The starting design was an antibody Fv directed at an LSM domain-containing protein from Hexamita inflata. All structures were computer models, and every effect on binding was predicted from their interfaces rather than measured.

Target sequence: MKLLSFLQGLKNQRVKIELKSHYVIEGTVSNVDAYMNVFLLNATIFNNGNELQKVDTIAIRGSTIADVQFSDDFNVDLYLSKAYSKEQAKQK

Starting design: VH: QVQLVESGAEVKKPGSSVKVSCKASGGIFIAFRISWVRQAPGRGLEWMGRFVILFGTTNYAQNFPGRVTITADKSTSTVYMELRSLTSDDTAVYYCARIANTGELDVWGQGTMVTVSS VL: AIRMTQSPSTLSASVGDRVTITCRASQTIYKDLAWYQQKPGKAPKLLIYDASKLQSGVPSRFSGSGSGTEFTLTISSLQPDDFATYYCQQTFLTSLATFGQGTRLEIK

Predicted complex (target, then binder):
Amino acid sequence: MKLLSFLQGLKNQRVKIELKSHYVIEGTVSNVDAYMNVFLLNATIFNNGNELQKVDTIAIRGSTIADVQFSDDFNVDLYLSKAYSKEQAKQK
Amino acid sequence: QVQLVESGAEVKKPGSSVKVSCKASGGIFIAFRISWVRQAPGRGLEWMGRFVILFGTTNYAQNFPGRVTITADKSTSTVYMELRSLTSDDTAVYYCARIANTGELDVWGQGTMVTVSS
Amino acid sequence: AIRMTQSPSTLSASVGDRVTITCRASQTIYKDLAWYQQKPGKAPKLLIYDASKLQSGVPSRFSGSGSGTEFTLTISSLQPDDFATYYCQQTFLTSLATFGQGTRLEIK
């Protein structure tokens, strides 16, 4: 599964993004462009658990992302299973 | 239905390395996030590091400076943890565990006993 | 790093007692805390996540509460099967995860 396709399917999901720099940014995915920039709305920026600021919008370069966490009500396993199956069908 | 199966117990000499395997099944391997946690006899849980397979990223606990490497082999759905420069203080049970969506460790391997003695 | 401190280190109680174990974080972790039960010779078992959410298959006598820096695990009516060591873990920053030192629950 390509990372870009995974990220693009997260549109409108509330996510917690952990950066390779250990910053955490929590917000709602509004868009993911072809260059893997992830745009969040209503975002809160954290460092070492401390809230630094809230912003209306922020763009995150995909190459800086270490992990993405989801809210409890998002069925991430089902989402990933569907995305993985769809990608495998294209390659057959 | 997600299962993590670790490699068998090992006995090692001081100064050597150990590489423990963790084979994942019952899910989509590229979507797994794996932590390694160890426990010395009679002691508490000690986090060692994690590997996020989808992003290819790793993070290591600072109390193992330069001694831990975590890798993955997608062809065998297996995550490995290598601990180098072993001492008797590294005698412990080594667990792999899946990091759930919300960050908790919801599926654990059975543990691998590593004994370091001369 | 986010340090996690549990209290008490050891707790003795009788079957039927209400038991409370406390976990403190060195800085706010919001509600991002998990509780684990571990019996001798076994891997830890997840009990509670997001401070208060019960993992599937865990008995309803277990509950969790708290936010920010102070969290509790409660067993409403202690059963013989609950003899174990309990650990908390902050789940806010999983790239630098840390556990509490553990609380050994002994049956009187």

Numbering is sequential along each chain; H: and L: mark the antibody's heavy and light chains, and unprefixed residues belong to the target. CDR-H2 lay against helical Leu3 and Phe6 and the segment from Ile65 to Val68. H:Arg33 and H:Arg50 formed salt bridges with Asp67, the latter also with Glu18. CDR-H1 reached the helix bearing Leu80, CDR-H3 met Phe70 through Asp72, and the light chain touched Lys16, Glu18, His22, Phe46 and Asp72. Each step changed the best design so far, called the reference, and was compared with it.

## Step 1

H: arginine 33 to lysine (CDR-H1) was paired with L: leucine 96 to phenylalanine (CDR-L3). The arginine had formed a salt bridge with Asp67, and the leucine had grazed His22. Predicted affinity was higher, and this design became the reference. Lysine kept the bridge and added a hydrogen bond to the Val68 backbone, while the aromatic ring packed against His22. Either could have helped.

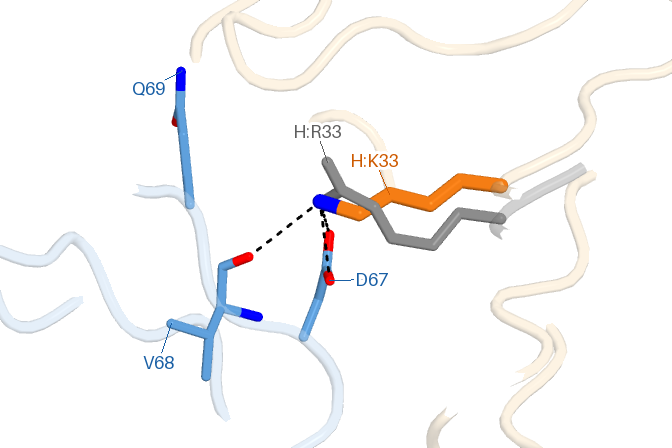
H: arginine 33 to lysine beside Asp67, Val68 and Gln69, with the old side chain gray, the new one orange and target residues blue. The close-ups each come from a single predicted structure, whose polar contacts are dashed; a bond that most other predictions lack is treated as absent in the text.

## Step 2

The changes were H: phenylalanine 55 to lysine (CDR-H2), H: threonine 102 to leucine (CDR-H3) and L: serine 95 to tyrosine (CDR-L3). The phenylalanine had covered Leu3 and Ile65 through Val68, the threonine had brushed Gln69 and Asp72, and the serine had hydrogen-bonded to Glu18. The set was discarded with much lower predicted affinity. Leucine packed on Asp72 and tyrosine on Glu18 and His22, but lysine abandoned most of the hydrophobic patch and approached the like-charged Lys20, probably the main cost.

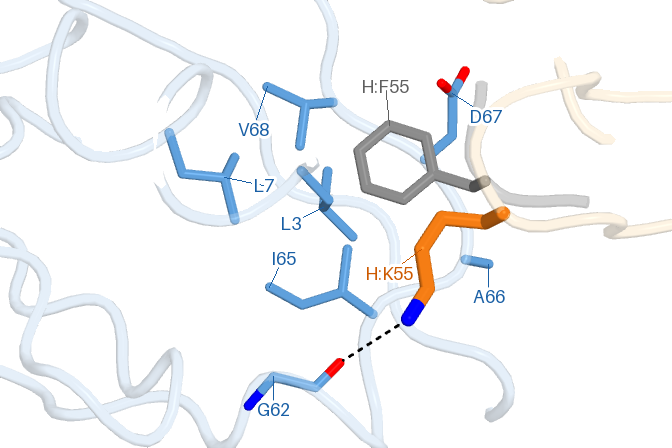
H: phenylalanine 55 to lysine near Leu3 and Ile65 through Val68.

## Step 3

H: phenylalanine 55 to tyrosine accompanied H: asparagine 101 to aspartate (CDR-H3). The ring had occupied the Leu3 patch, and the asparagine had hydrogen-bonded to the Phe70 and Ser71 backbone. Predicted affinity was far lower, so the reference stood. Tyrosine kept most of the packing but lost Ala66, and aspartate could not donate side-chain hydrogen bonds. A hydroxyl in a nonpolar site or an acid near Asp72 may have been responsible.

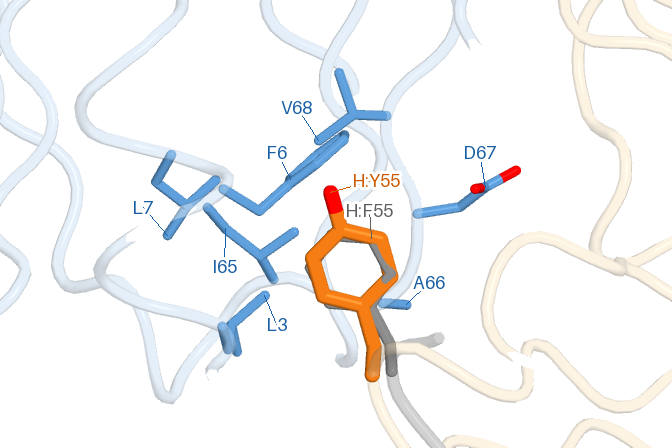
H: phenylalanine 55 to tyrosine among Leu3, Phe6, Ile65 and Val68.

## Step 4

This step combined H: leucine 54 to methionine and H: threonine 57 to leucine (CDR-H2) with H: glycine 103 to isoleucine (CDR-H3). Leucine had touched Phe6, threonine had hydrogen-bonded to the Ala66 backbone, and glycine had skimmed Gln69. Predicted affinity was lower, and none was kept. The replacements added packing on Leu3, Lys20 and Gln69, respectively, which perhaps failed to offset the lost threonine hydrogen bond.

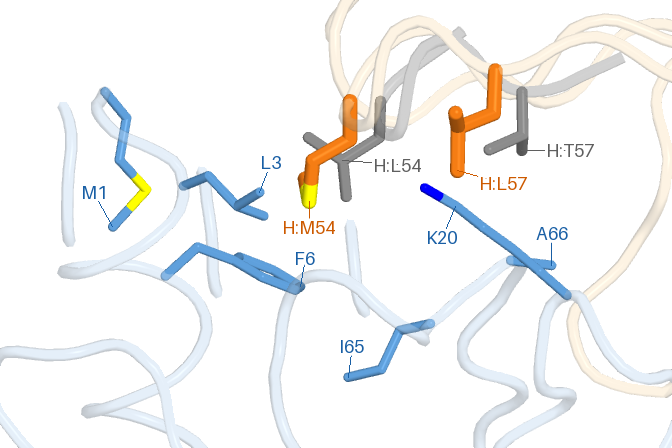
H: leucine 54 to methionine and H: threonine 57 to leucine near Leu3, Phe6, Lys20 and Ala66.

## Step 5

H: lysine 33 to leucine was tried with L: glutamine 27 to asparagine (CDR-L1). Lysine had engaged Asp67 and Val68, and glutamine the Asn48 backbone. The pair ranked much lower in predicted affinity and was dropped. No reliable binding pose emerged, leaving the new contacts unknown, although removing the charge facing Asp67 was a plausible cause.

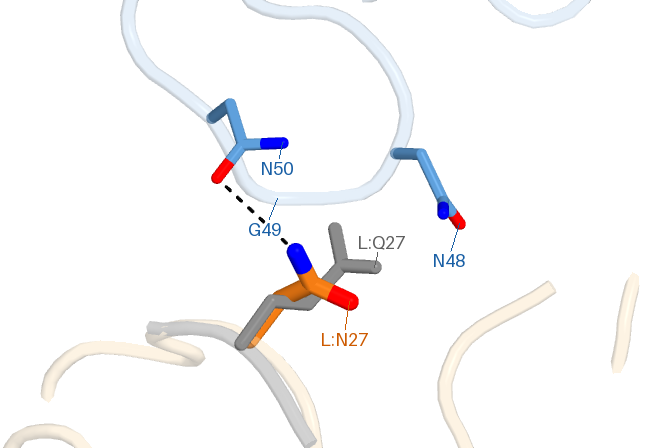
L: glutamine 27 to asparagine near Asn48, Gly49 and Asn50.

## Step 6

H: glutamate 104 to arginine altered a CDR-H3 residue with no consistent target contact. With higher predicted affinity, this design became the reference. Arginine formed a salt bridge with Asp72, and neighboring H:Asn101 and H:Thr102 made new backbone hydrogen bonds at Phe74 and Phe70, though H:Asn101 lost its own bond to Phe70. Removing a negative charge near this acidic loop may have mattered as much as the bridge.

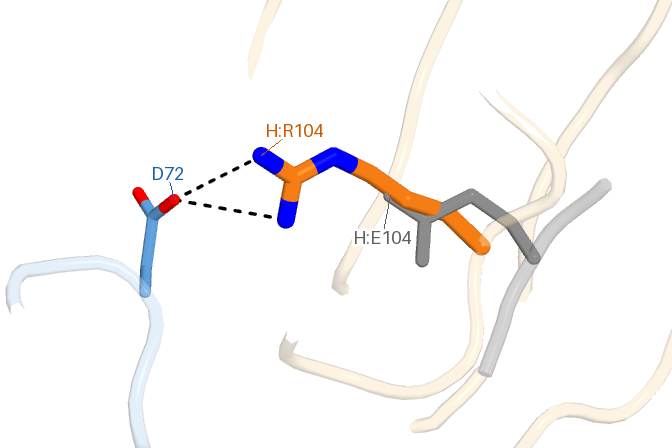
H: glutamate 104 to arginine beside Asp72.

## Step 7

L: alanine 97 to methionine changed a CDR-L3 residue that lacked steady contact. Predicted affinity was essentially unchanged, and alanine stayed. Methionine also failed to engage the target, which probably explained the indifference.

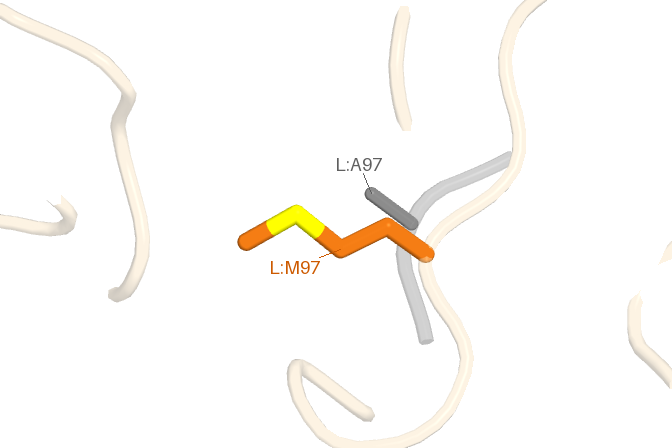
L: alanine 97 to methionine, with no target residue close enough to draw.

## Step 8

L: aspartate 32 to serine (CDR-L1) replaced the salt-bridge partner of Lys16. Predicted affinity was similar, and the reference remained. Serine only grazed Lys16, suggesting that the bridge had contributed little net benefit.

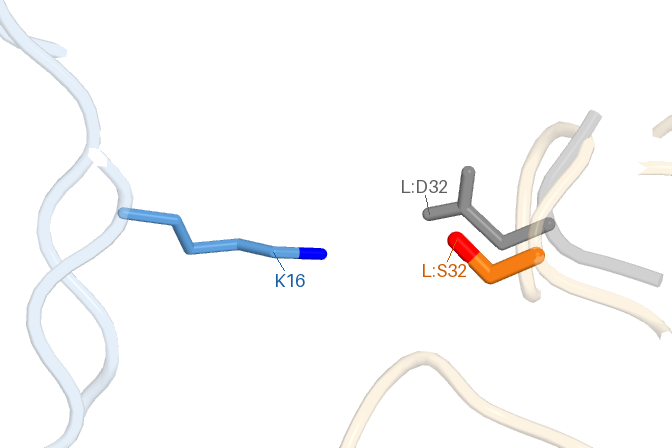
L: aspartate 32 to serine beside Lys16.

## Step 9

H: lysine 33 to glycine joined L: tyrosine 49 to tryptophan (framework) and L: leucine 93 to phenylalanine (CDR-L3). Lysine had held Asp67 and Val68, tyrosine had hydrogen-bonded to Asp72, and leucine had lightly touched Glu18, Val24, Asn48 and Gly49. Lower predicted affinity ruled the set out. Phenylalanine packed more fully, but glycine lost contact, tryptophan kept only packing, and H:Arg50 released Glu18. The missing polar interactions probably outweighed the added packing.

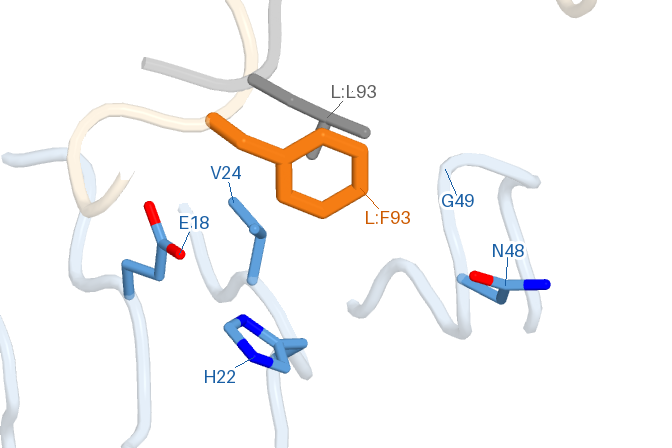
L: leucine 93 to phenylalanine near Glu18, Val24, Asn48 and Gly49.

## Step 10

H: arginine 104 to histidine came with L: tyrosine 30 to threonine and L: aspartate 32 to tyrosine (CDR-L1). The original residues had contacted Asp72, Phe46 and Lys16, respectively. Predicted affinity was about the same, and the changes were set aside. Histidine lost the salt bridge, threonine still touched Phe46, and the new tyrosine packed on Lys16 and hydrogen-bonded to Glu26. Gains and losses may have cancelled.

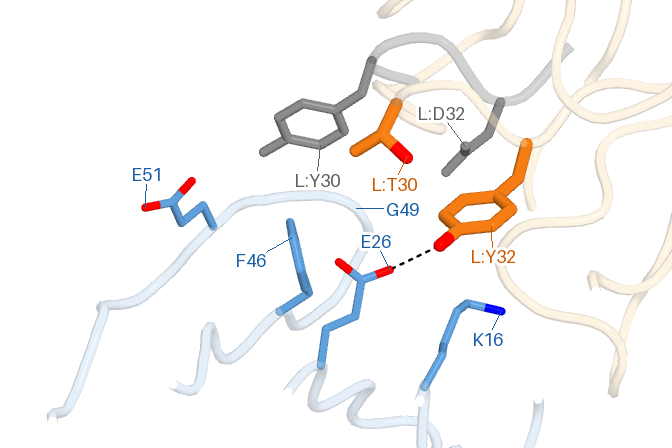
L: aspartate 32 to tyrosine and L: tyrosine 30 to threonine near Lys16, Glu26 and Phe46.

## Step 11

L: serine 95 to lysine changed a residue whose backbone had hydrogen-bonded to Glu18. The reference stayed, as predicted affinity was comparable. Lysine bonded instead to the Leu19 and Ser21 backbone, apparently an even exchange.

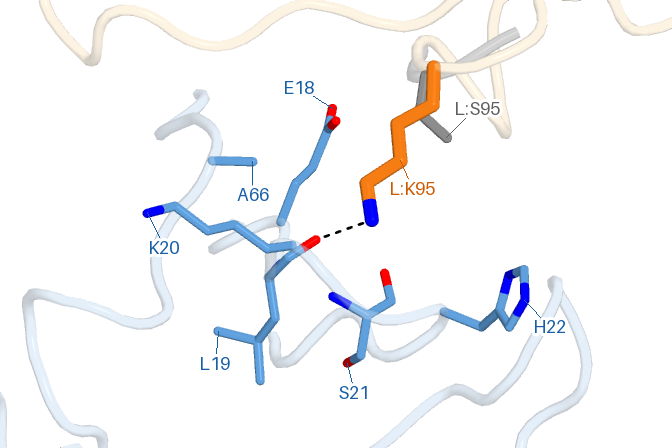
L: serine 95 to lysine near Glu18, Leu19 and Ser21.

## Step 12

H: threonine 57 to serine was combined with L: phenylalanine 92 to tyrosine (CDR-L3). Threonine had bonded to Ala66, while phenylalanine had packed on Phe46 and Gly49 and bonded to Lys16 through its backbone. Predicted affinity was lower, and both were rejected. Serine preserved the Ala66 contacts, and tyrosine traded Phe46 for packing on Lys16 and Val24. These shifts did not clearly explain the result.

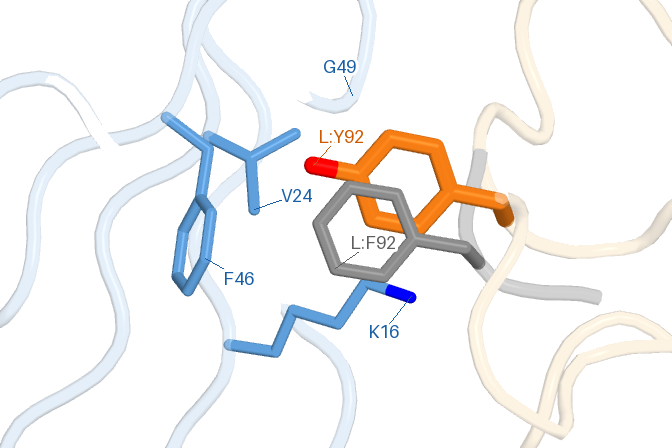
L: phenylalanine 92 to tyrosine among Lys16, Val24, Phe46 and Gly49.

## Step 13

The changes were H: isoleucine 28 to tryptophan (CDR-H1), H: asparagine 101 to tyrosine and L: phenylalanine 92 to alanine. Isoleucine had touched Asp77 and Leu80, asparagine Phe70, Ser71 and Phe74, and phenylalanine Lys16, Phe46 and Gly49. Predicted affinity held level, and none was adopted. Tryptophan extended to Ser81 and Tyr84, possibly compensating as tyrosine exchanged hydrogen bonds for packing on Val76 and alanine lost contact.

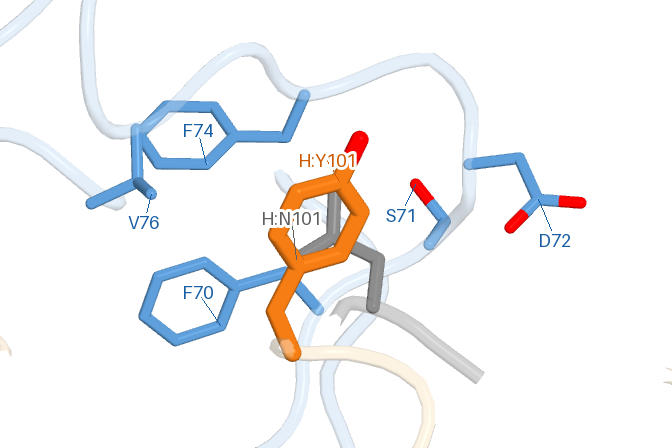
H: asparagine 101 to tyrosine near Phe70, Ser71, Phe74 and Val76.

## Step 14

H: arginine 50 to tyrosine (CDR-H2) accompanied L: phenylalanine 92 to leucine. Arginine had bridged Glu18 and Asp67, and the ring had rested on Phe46 and Gly49. Predicted affinity hardly moved, so the reference was retained. Tyrosine hydrogen-bonded to Glu18, and leucine touched only Gly49. Neither original side chain appeared essential, perhaps partly because H:Lys33 remained to pair with Asp67.

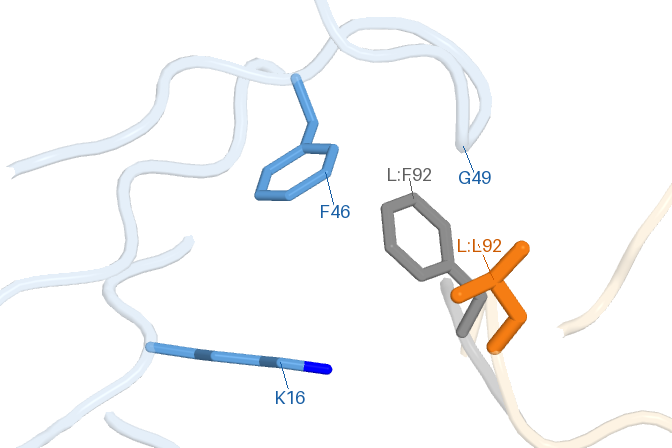
L: phenylalanine 92 to leucine near Lys16, Phe46 and Gly49.

## Step 15

H: asparagine 101 to lysine replaced a residue that had packed on Phe70 and Ser71 and bonded to the Ser71 and Phe74 backbone. Predicted affinity was much the same, and asparagine stayed. Lysine packed on Phe70 and Asp72 and bonded to the Asp72 and Phe74 backbone, seemingly an equivalent arrangement.

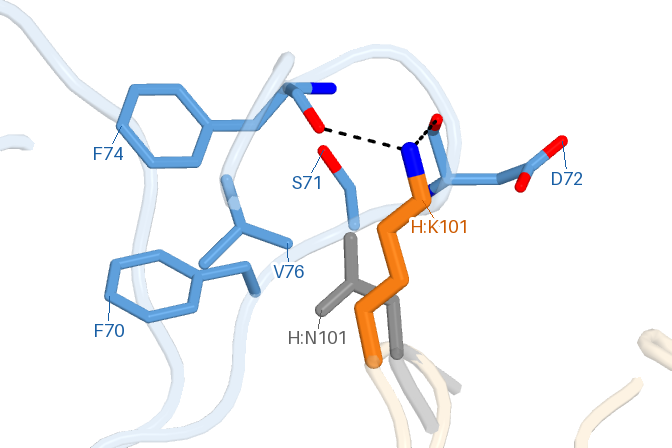
H: asparagine 101 to lysine near Phe70, Asp72 and Phe74.

## Step 16

H: phenylalanine 55 to methionine and H: asparagine 101 to methionine were joined by L: threonine 28 to leucine (CDR-L1). The original residues had, respectively, covered the Leu3 patch, engaged the Phe70 loop and brushed Gly49. Predicted affinity was far lower, leaving the reference in place. Leucine packed on Gly49, but H:Met55 kept only Leu3 and Ile65, and H:Met101 only touched Asp72. Since other replacements at H:101 had been tolerated, losing the ring was the likelier cause.

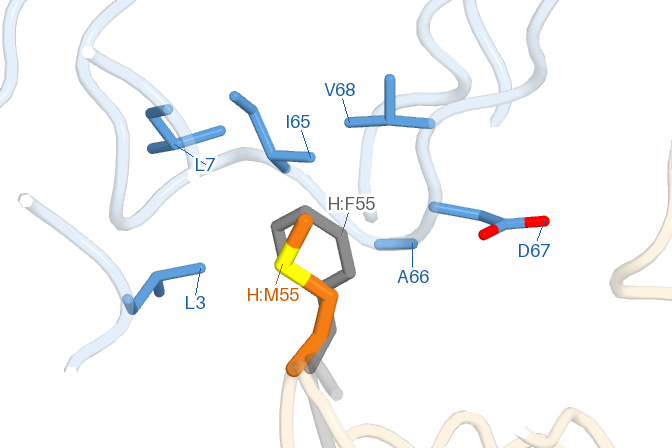
H: phenylalanine 55 to methionine near Leu3 and Ile65 through Val68.

## Step 17

H: alanine 31 to serine (CDR-H1) was combined with L: aspartate 32 to serine and L: phenylalanine 92 to aspartate. Alanine had grazed Val76 and Leu80, aspartate had paired with Lys16, and phenylalanine had packed on Phe46 and Gly49. Predicted affinity was higher, making this the reference. H:Ser31 hydrogen-bonded to Asp77, while both light-chain positions largely disengaged. The new bond may have helped, but its effect was not isolated.

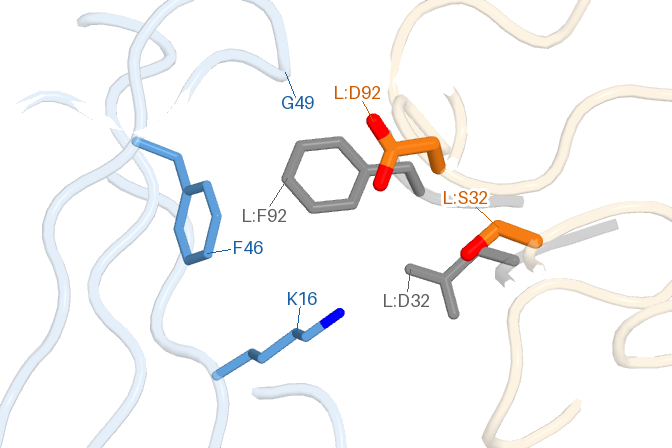
L: phenylalanine 92 to aspartate and L: aspartate 32 to serine near Lys16, Phe46 and Gly49.

## Step 18

H: phenylalanine 55 to aspartate was paired with H: threonine 102 to valine. The ring had covered the Leu3 patch, and threonine had packed on Asp72. Much lower predicted affinity excluded both. The complex could not be modelled with confidence, but an acid would presumably suit neither the hydrophobic patch nor nearby Asp67.

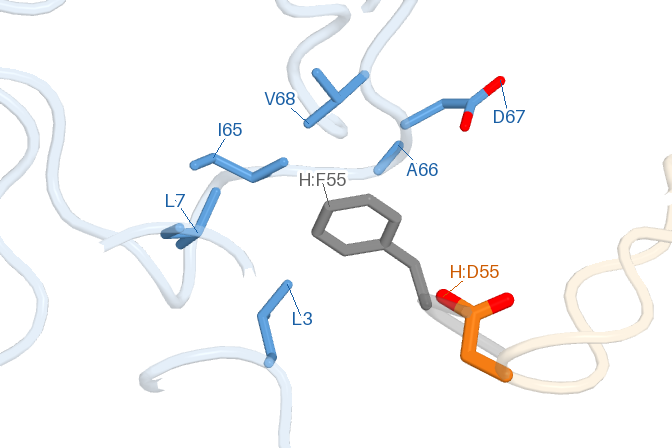
H: phenylalanine 55 to aspartate near Leu3, Ile65, Asp67 and Val68.

## The final design

The best design came from step 17 and carried H:Ser31, H:Lys33, H:Arg104, L:Ser32, L:Asp92 and L:Phe96. Its interface was confidently modelled, and its predicted affinity was far higher than at the start.

Final design: VH: QVQLVESGAEVKKPGSSVKVSCKASGGIFISFKISWVRQAPGRGLEWMGRFVILFGTTNYAQNFPGRVTITADKSTSTVYMELRSLTSDDTAVYYCARIANTGRLDVWGQGTMVTVSS VL: AIRMTQSPSTLSASVGDRVTITCRASQTIYKSLAWYQQKPGKAPKLLIYDASKLQSGVPSRFSGSGSGTEFTLTISSLQPDDFATYYCQQTDLTSFATFGQGTRLEIK

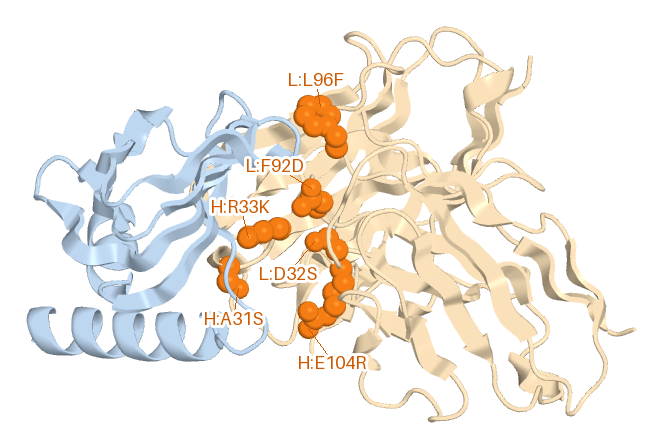
The final complex, with the target pale blue, the antibody pale orange and side chains differing from the start as orange spheres.

The predictions favored phenylalanine at H:55, covering Leu3 and Ile65 through Val68. Every design that replaced it, even with tyrosine or methionine, had much lower predicted affinity, although each carried other changes. They also favored lysine at H:33 facing Asp67 and threonine at H:57 against Ala66, again judged from combined changes. Arginine over glutamate at H:104, facing Asp72, was the only gain isolated to one change.

Around these positions, the predictions were compatible with hydrogen-bond donors at H:31 for Asp77, H:101 for the loop backbone and L:49 for Asp72, and with an aromatic ring at L:96 for His22. The Lys16 salt bridge and the ring at L:92 appeared dispensable. Overall, the predictions favored a well-fitted aromatic side chain flanked by positive charges for the target's aspartates, and argued against charge in the hydrophobic patch or trading polar contacts for bulk.